Scientist: The target is steroid delta-isomerase from Propionibacteriales: MPTRDQVEATVRQYVDAVGRQDLDATVALFAELARQEDPVGTPPNVGREAIRAFFTRANGVPFTTTLTGPLLVTGDHAAVHFTIEVDTGRAEPMVVRVIDLIRVDEDGLIADLRAVVDAG

The starting nanobody, numbered sequentially along its chain, is: EVQLVESGGGTVQPGGSLRLSCEVSGTDNEENVVGWDRQAPGKQRELVATIYLETLFFYADSVKGRFAISRDKDKNTVYLEMNNLKPEDTAVYYCDVRTSSRGNKPRVHSWGQGTQVTVSS

Structure prediction before any mutation:
């Protein structure tokens, strides 16, 4: 069982790495066989190769992330609320509101991630 | 060269429905943002609906619940389903795309001639 501090640190690092669009740092936070369902209801990305492909496409457009609620932790699970502001070349950015449910493994890596997004 | 061909516009009465289509050619599925803008006479072009990464949907407040954007990647076509149309929806509707840029390539922002939607009482 990871500690509460490990879970919180991993999740905060994840949101930060995503917001910096640091592909290597982002992928390194996932366990080798991690499962990412992003958003929920779509085919999951399984393993670092598939997860890297997902973030490679996402990082092709500038964006930033902002934590917008408390980081909640129970055992090895966390729920994190944040926004993504995507620069689509229009005057106003596209704002995406996200809640990620994340499980962290014994090594402090993300083993499972499921994203609930506001689909407008 | 990226080309966008809009179709499906027309004249309808208030409360009516239309489905707009946009055929996209000249890309290799590198577009990250696809969407619809509109421009009414004497007004600035405004965003109507957009899809980011095939999964994230955004709508202008004025059309939420009435319009639905979708995309068929196999046909390279973007759709806008417009329901419960109102006179204020009268405009030329433009499909647009943004391609992702690796490194320093500029974004590509292309429109066709648009398709007229007129909602008349």
């Amino acid at each position: 069982m990871p500690t509460r501090d490990q879970v919180e640190a991993t999740v905060r690092q994840y949101v930060d790495a995503v917001g910096r669009q640091d592909l290597d740092a982002t992928v390194a936070l996932f366990a080798e066989l991690a499962r990412q369902e992003d958003p929920v209801g779509t085919p999951p990305n399984v393993g670092r190769e598939a997860i890297r492909a997902f973030f490679t496409r996402a990082n092709g457009v500038p964006f930033t992330t902002t934590l917008t609620g408390p980081l909640l932790v129970t055992g090895d699970h966390a729920a994190v609320h944040f926004t993504i502001e995507v620069d689509t070349g229009r005057a106003e950015p596209m704002v995406v509101r996200v809640i990620d449910l994340i499980r962290v493994d014994e090594d402090g890596l993300i083993a499972d991630l499921r994203a609930v997004v506001d689909a407008g | 060269e990226v080309q966008l061909v809009e179709s499906g516009g027309g004249t309808v009465q208030p409360g009516g429905s239309l489905r707009l289509s946009c055929e996209v050619s000249g890309t290799d599925n590198e577009e990250n943002v696809v969407g619809w803008d509109r421009q009414a006479p004497g007004k600035q072009r405004e965003l109507v609906a957009t899809i980011y990464l095939e999964t994230l949907f955004f709508y202008a407040d004025s059309v939420k619940g009435r319009f639905a954007i979708s995309r068929d990647k196999d046909k390279n076509t973007v759709y806008l389903e417009m329901n419960n149309l109102k006179p204020e929806d009268t405009a030329v509707y433009y499909c647009d795309v943004r391609t992702s840029s690796r490194g320093n390539k500029p974004r590509v922002h292309s429109w066709g001639q648009g398709t007229q939607v007129t909602v008349s009482s």

Colleague: Every structure and outcome here comes from computational prediction, with no assay behind it.

Scientist: Following Y52N in the binder's CDR2, how does binding compare with the starting design?

Colleague: It is predicted to be far worse. The tyrosine hydrogen-bonds to the backbone of target A58 and rests against target V61. With asparagine there is no reliable pose, which suggests that a small polar side chain cannot replace the ring on this greasy patch.

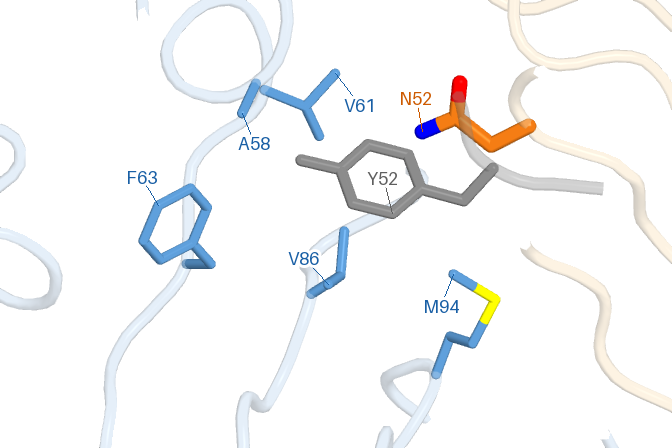
Y52N, overlaid on the earlier pose near target A58, V61, V86 and M94, with the old side chain gray, the new one orange and target residues blue. In every panel, a dashed line is a polar contact in that particular model; some don't hold up in repeat predictions, and the text doesn't count them.

Scientist: What do T50P in CDR2 and D96I in CDR3 do to the strength of the complex?

Colleague: They weaken it in the model, and the pose becomes uncertain. Binder T50 lies against target M94, and binder D96 forms a salt bridge with target R90. Proline may distort the backbone and isoleucine cannot pair with a charge, so either could be responsible.

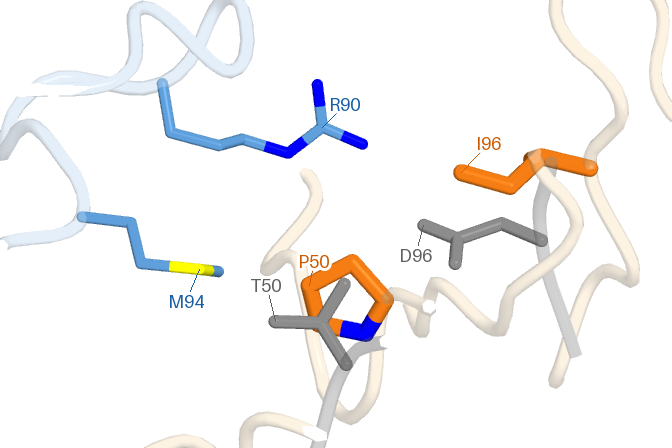
T50P and D96I with target R90 and M94.

Scientist: Would ordering V33Q in CDR1 with Y52F give me a better binder?

Colleague: Yes, the prediction is a better one. Binder V33 has no lasting contact, whereas glutamine reaches the backbone of target T88 with a hydrogen bond. Phenylalanine gives up the bond to target A58 but nestles against V61, V86 and M94, a nonpolar patch that plausibly suits a ring without a hydroxyl. Binder R98 also trades its bond to target T88 for a salt bridge with D87. The changes share the credit, and this becomes the parent sequence, the baseline for comparison.

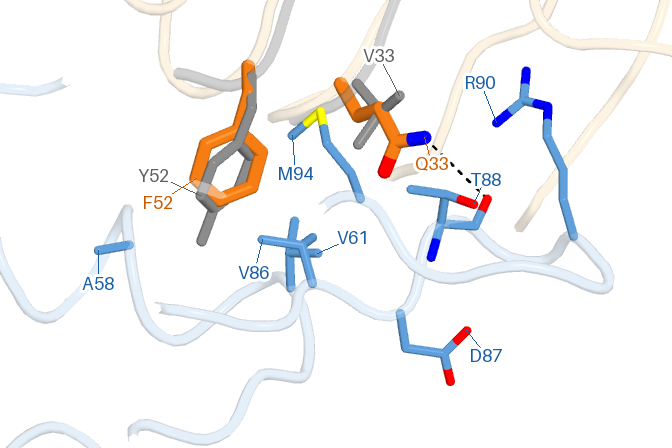
V33Q and Y52F with target A58, V61, V86, T88 and M94.

Scientist: Would L56Q in CDR2 disrupt binding?

Colleague: Yes, severely, according to the prediction. In this parent the leucine touches target A119, and glutamine leaves no dependable pose. A polar amide is probably a poor match for that hydrophobic surface.

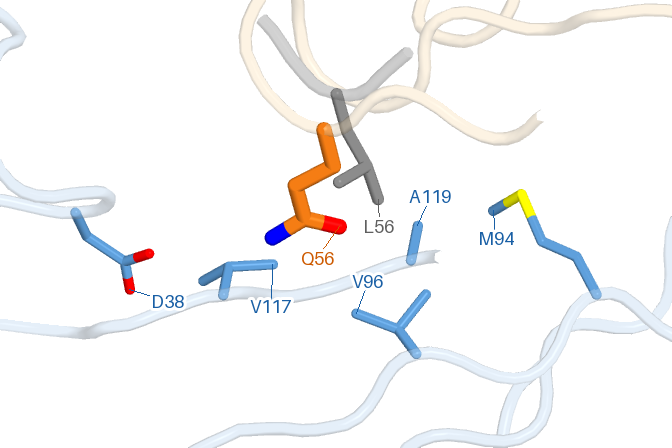
L56Q with target M94, V96, V117 and A119.

Scientist: Is binding better after L56A with D96N, or not?

Colleague: Not better; it is predicted to be worse. Alanine loses the leucine's contact with target A119, while asparagine reduces the salt bridge with target R90 to a neutral hydrogen bond. Binder R98 and H109 also let go of target P62 and G89. Both lost bulk and lost charge could contribute.

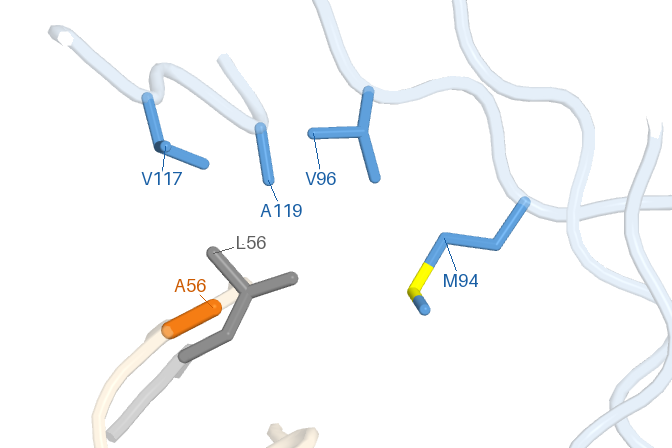
L56A with target M94, V96, V117 and A119.

Scientist: Which way does binding move with R98Y and T99Y in CDR3?

Colleague: Upward, in the model. Binder R98 touches target P62 and holds D87 by a salt bridge and a backbone hydrogen bond. Tyrosine instead spreads across target V61, D87, T88 and G89 and still hydrogen-bonds to D87, so a broad ring with a polar tip seems to suit these loops. Position 99 only grazes the target before and after. Binder E31, Q33 and S100 gain backbone hydrogen bonds with target R57, D87 and G60, respectively, though Q33 releases T88. Both changes enter the parent sequence.

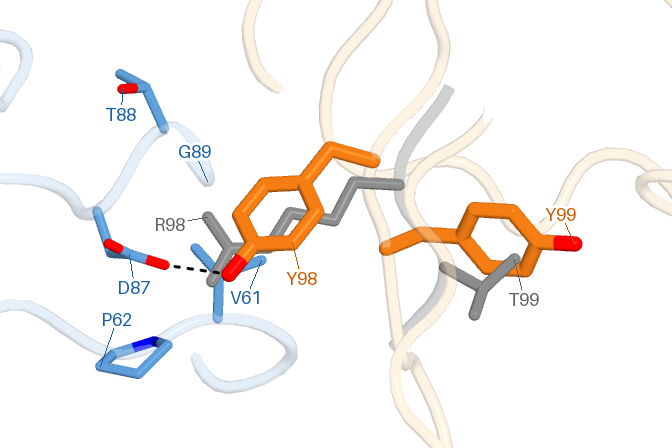
R98Y and T99Y with target V61, P62, D87, T88 and G89.

Scientist: How does R107Y, also in CDR3, compare with that parent?

Colleague: Its predicted binding is worse. The arginine leans on target P62, and tyrosine extends that contact to G60 and V61. However, binder Q33 and Y98 both lose their hold on target D87. The added packing may come at the expense of those more useful interactions.

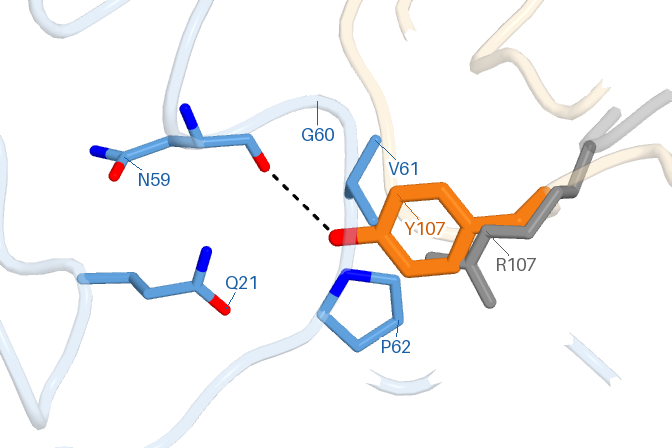
R107Y with target G60, V61 and P62.

Scientist: What does L56I with D96N do to the complex?

Colleague: It weakens the modelled binding. Isoleucine sits against target V117, as leucine does in this parent, but asparagine hardly reaches target R90 and the salt bridge is gone. Hydrogen bonds from binder E31, Q33 and K64 also disappear. I suspect the lost charge, though this step alone cannot separate the changes.

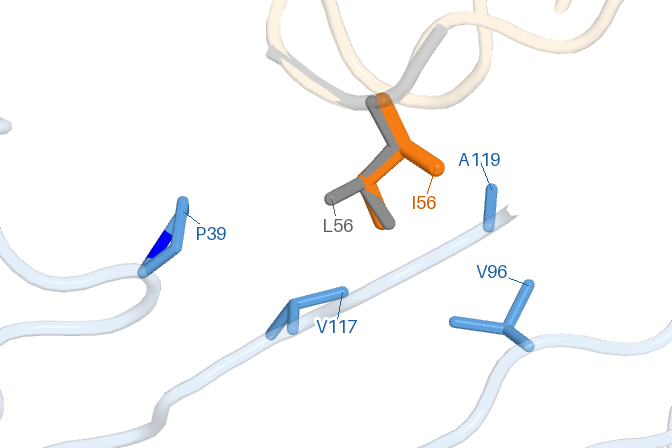
L56I with target P39, V96, V117 and A119.

Scientist: Would ordering Y98G get me a better binder?

Colleague: No, it is expected to be much worse. Glycine keeps none of the tyrosine's contacts with target V61 and the D87 to G89 stretch, and binder E31 and Q33 lose their hydrogen bonds too. The ring appears to support its neighbors as well as making contacts itself.

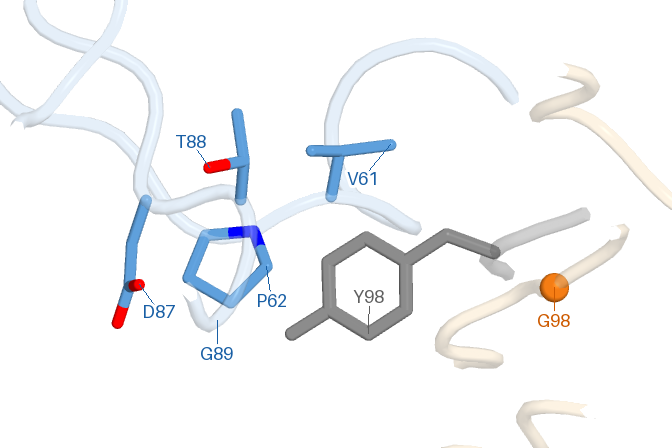
Y98G with target V61, P62, D87, T88 and G89.

Scientist: Would E54K in CDR2 disturb binding?

Colleague: Yes, the predicted loss is large. The glutamate forms a salt bridge with target R57, on a helix, and lysine puts a positive charge beside that arginine. Binder E31 loses its bond to R57 as well. Replacing attraction with repulsion is the likely cause.

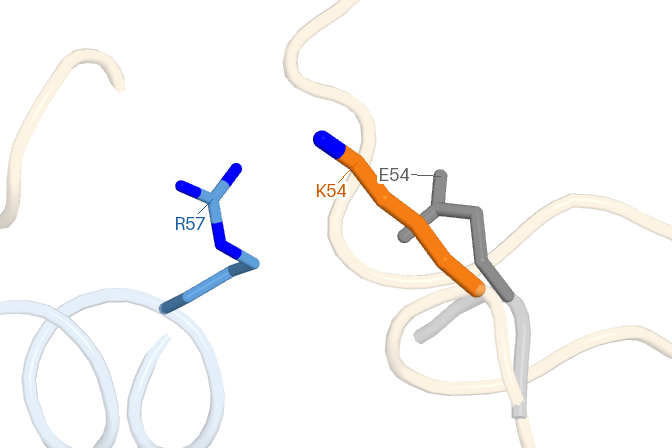
E54K with target R57.

Scientist: Is binding better after L53Y in CDR2 and H109T in CDR3?

Colleague: No, it is computed to be far worse, with no trustworthy pose. Binder L53 fits against target R57 and A58, and binder H109 against G89 and R90. Tyrosine might crowd the helix, or threonine might fall short of the loop, but the two effects cannot be told apart.

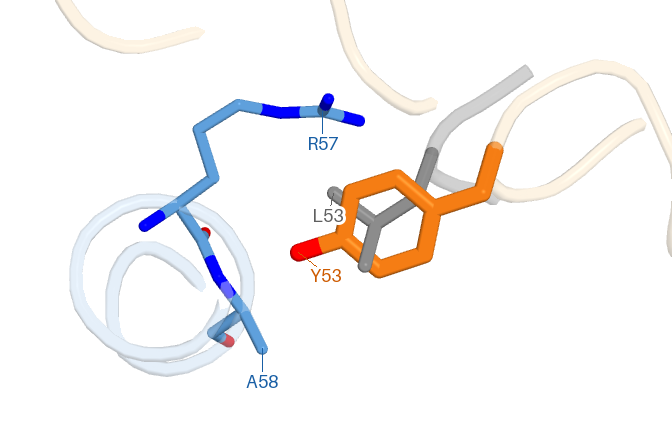
L53Y with target R57 and A58.

Scientist: In which direction do Q33T and E54Y take binding?

Colleague: Steeply downward, by prediction. Threonine, shorter than glutamine, loses the hydrogen bond to the backbone of target D87. Tyrosine merely brushes target R57, where glutamate makes a salt bridge. Binder Y98 also comes away from D87, so polar anchors fail in two places at once.

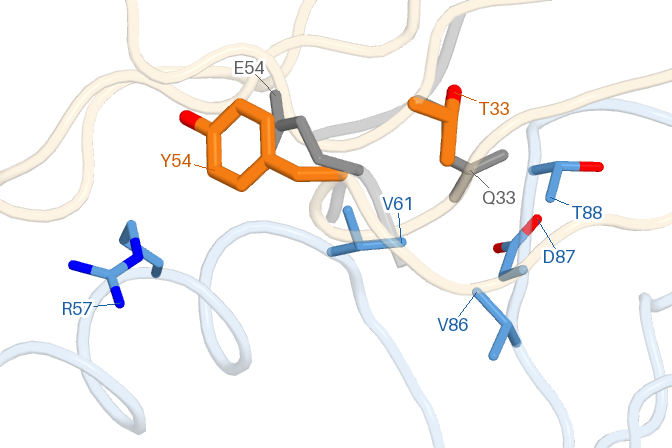
Q33T and E54Y with target R57, V86, D87 and T88.

Scientist: Following N32A in CDR1 and F52L, how does the binder compare with the parent sequence?

Colleague: It binds less well in the model. Binder N32 hydrogen-bonds to the backbone of target R57 and touches V61, whereas alanine only skims that area. Leucine makes just glancing contact with target V86 and V96, where phenylalanine sits firmly on V86 and M94. Being hydrophobic may not be enough at 52, although the lost hydrogen bond could also explain the decline.

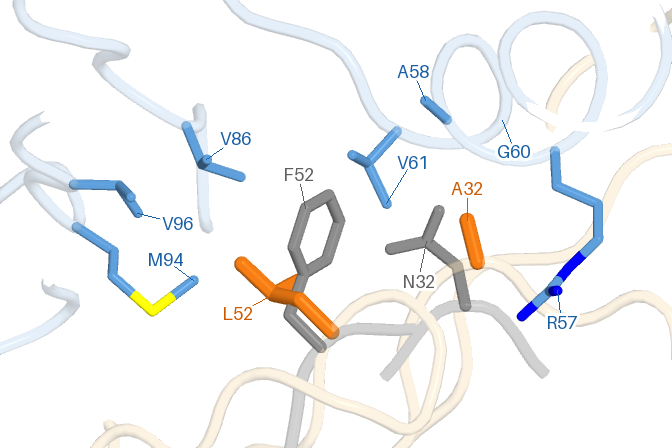
N32A and F52L with target R57, V61, V86, M94 and V96.

Scientist: What do Y99D and R107A do to the strength of the complex?

Colleague: They weaken it greatly, as predicted. Aspartate loses the tyrosine's light touch on target G60 and V61, and alanine loses the arginine's contact with target P62. The backbone bonds of binder E31 and S100 go too. These side chains may help hold CDR3 in place, but their shares are unknown.

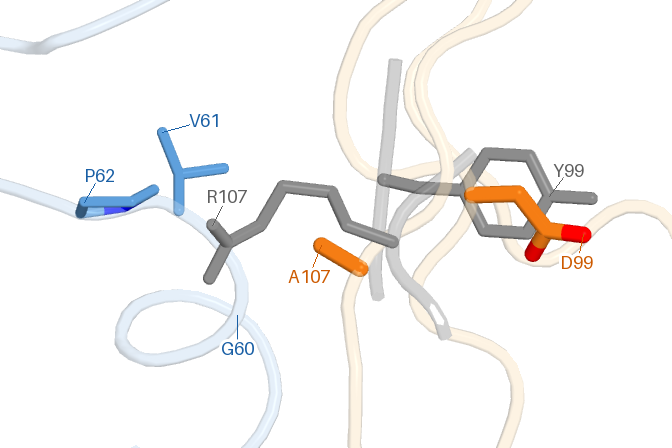
Y99D and R107A with target G60, V61 and P62.

Scientist: Would ordering T55Y in CDR2 with Y98R improve on what I have?

Colleague: No, the expected result is a worse binder. Tyrosine at 55 meets the same target residues as threonine, P39 and T42. The restored arginine at 98 bonds to the backbone of target D87 and T88 but no longer covers D87 and G89, and binder Q33 and S100 lose hydrogen bonds. That fits a preference for tyrosine at 98, without clearing T55Y.

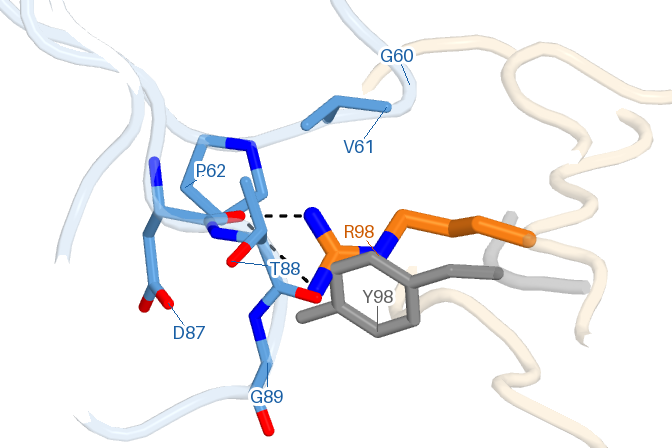
Y98R with target G60, V61, D87, T88 and G89.

Scientist: Would L56I on its own disrupt binding?

Colleague: No, it enhances predicted binding and joins the parent sequence. Both side chains contact target V117, on a strand. Binder L47 and E54 gain packing against target T88 and R57, while binder K64 loses its bond to G120. Isoleucine's branching may fit better, but the contacts offer no clear explanation. Since adding D96N to this same change gives a worse result, that earlier loss points to D96N.

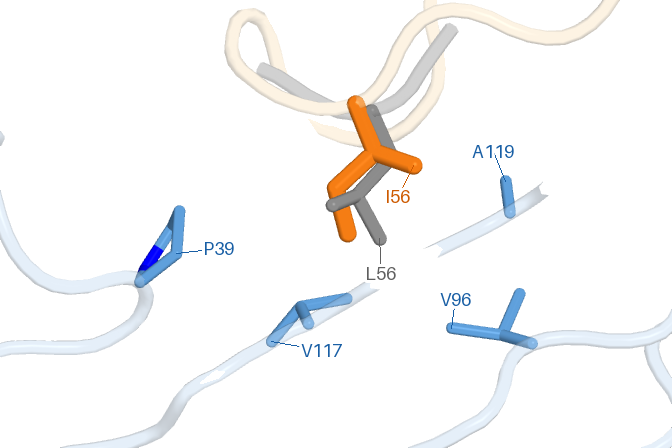
L56I with target P39, V96, V117 and A119.

Scientist: Is binding better after T55Y with H109R, or not?

Colleague: It is much worse in the prediction. Position 55 again keeps its contacts with target P39 and T42. Binder H109 rests on target G89, while arginine bonds to the backbone of T88 but brings its positive charge close to R90. Binder Q33 and Y98 both lose target D87. Repulsion is plausible, though T55Y may contribute.

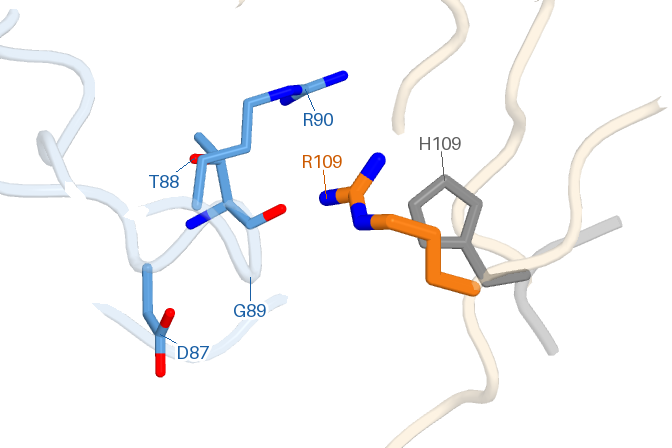
H109R with target D87, T88, G89 and R90.

Scientist: Which design comes out best overall?

Colleague: The one carrying V33Q, Y52F, L56I, R98Y and T99Y. It is predicted to bind far better than the start, with moderate confidence in the modelled interface: EVQLVESGGGTVQPGGSLRLSCEVSGTDNEENQVGWDRQAPGKQRELVATIFLETIFFYADSVKGRFAISRDKDKNTVYLEMNNLKPEDTAVYYCDVYYSSRGNKPRVHSWGQGTQVTVSS

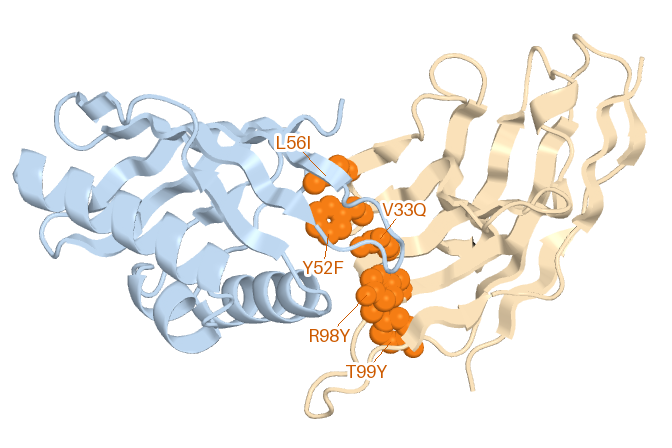
The final complex, with the target pale blue, the binder pale orange and side chains that differ from the start as orange spheres.

Scientist: So what does this target want from a binder?

Colleague: The predictions favor a hydrophobic core with polar anchors around it. On the target's strands, that means an aromatic ring at binder 52, here phenylalanine, against V86 and M94, and isoleucine at binder 56 against V117. Over target V61 and the D87 to G89 loop, they favor tyrosine at binder 98, with glutamine at 33 reaching the backbone of D87.

The target's arginines call for acids: binder E54 for R57, and binder D96 for R90, which framework D37 also pairs with. Binder N32, L53, R107 and H109 look worth keeping, though only R107 is changed alone.

The predictions argue against small or polar replacements at binder 52 and 56, removing the ring at 98, neutralizing D96, and placing positive charge beside target R57 or, less certainly, R90. They also disfavor extra contacts that cost the binder its hold on target D87.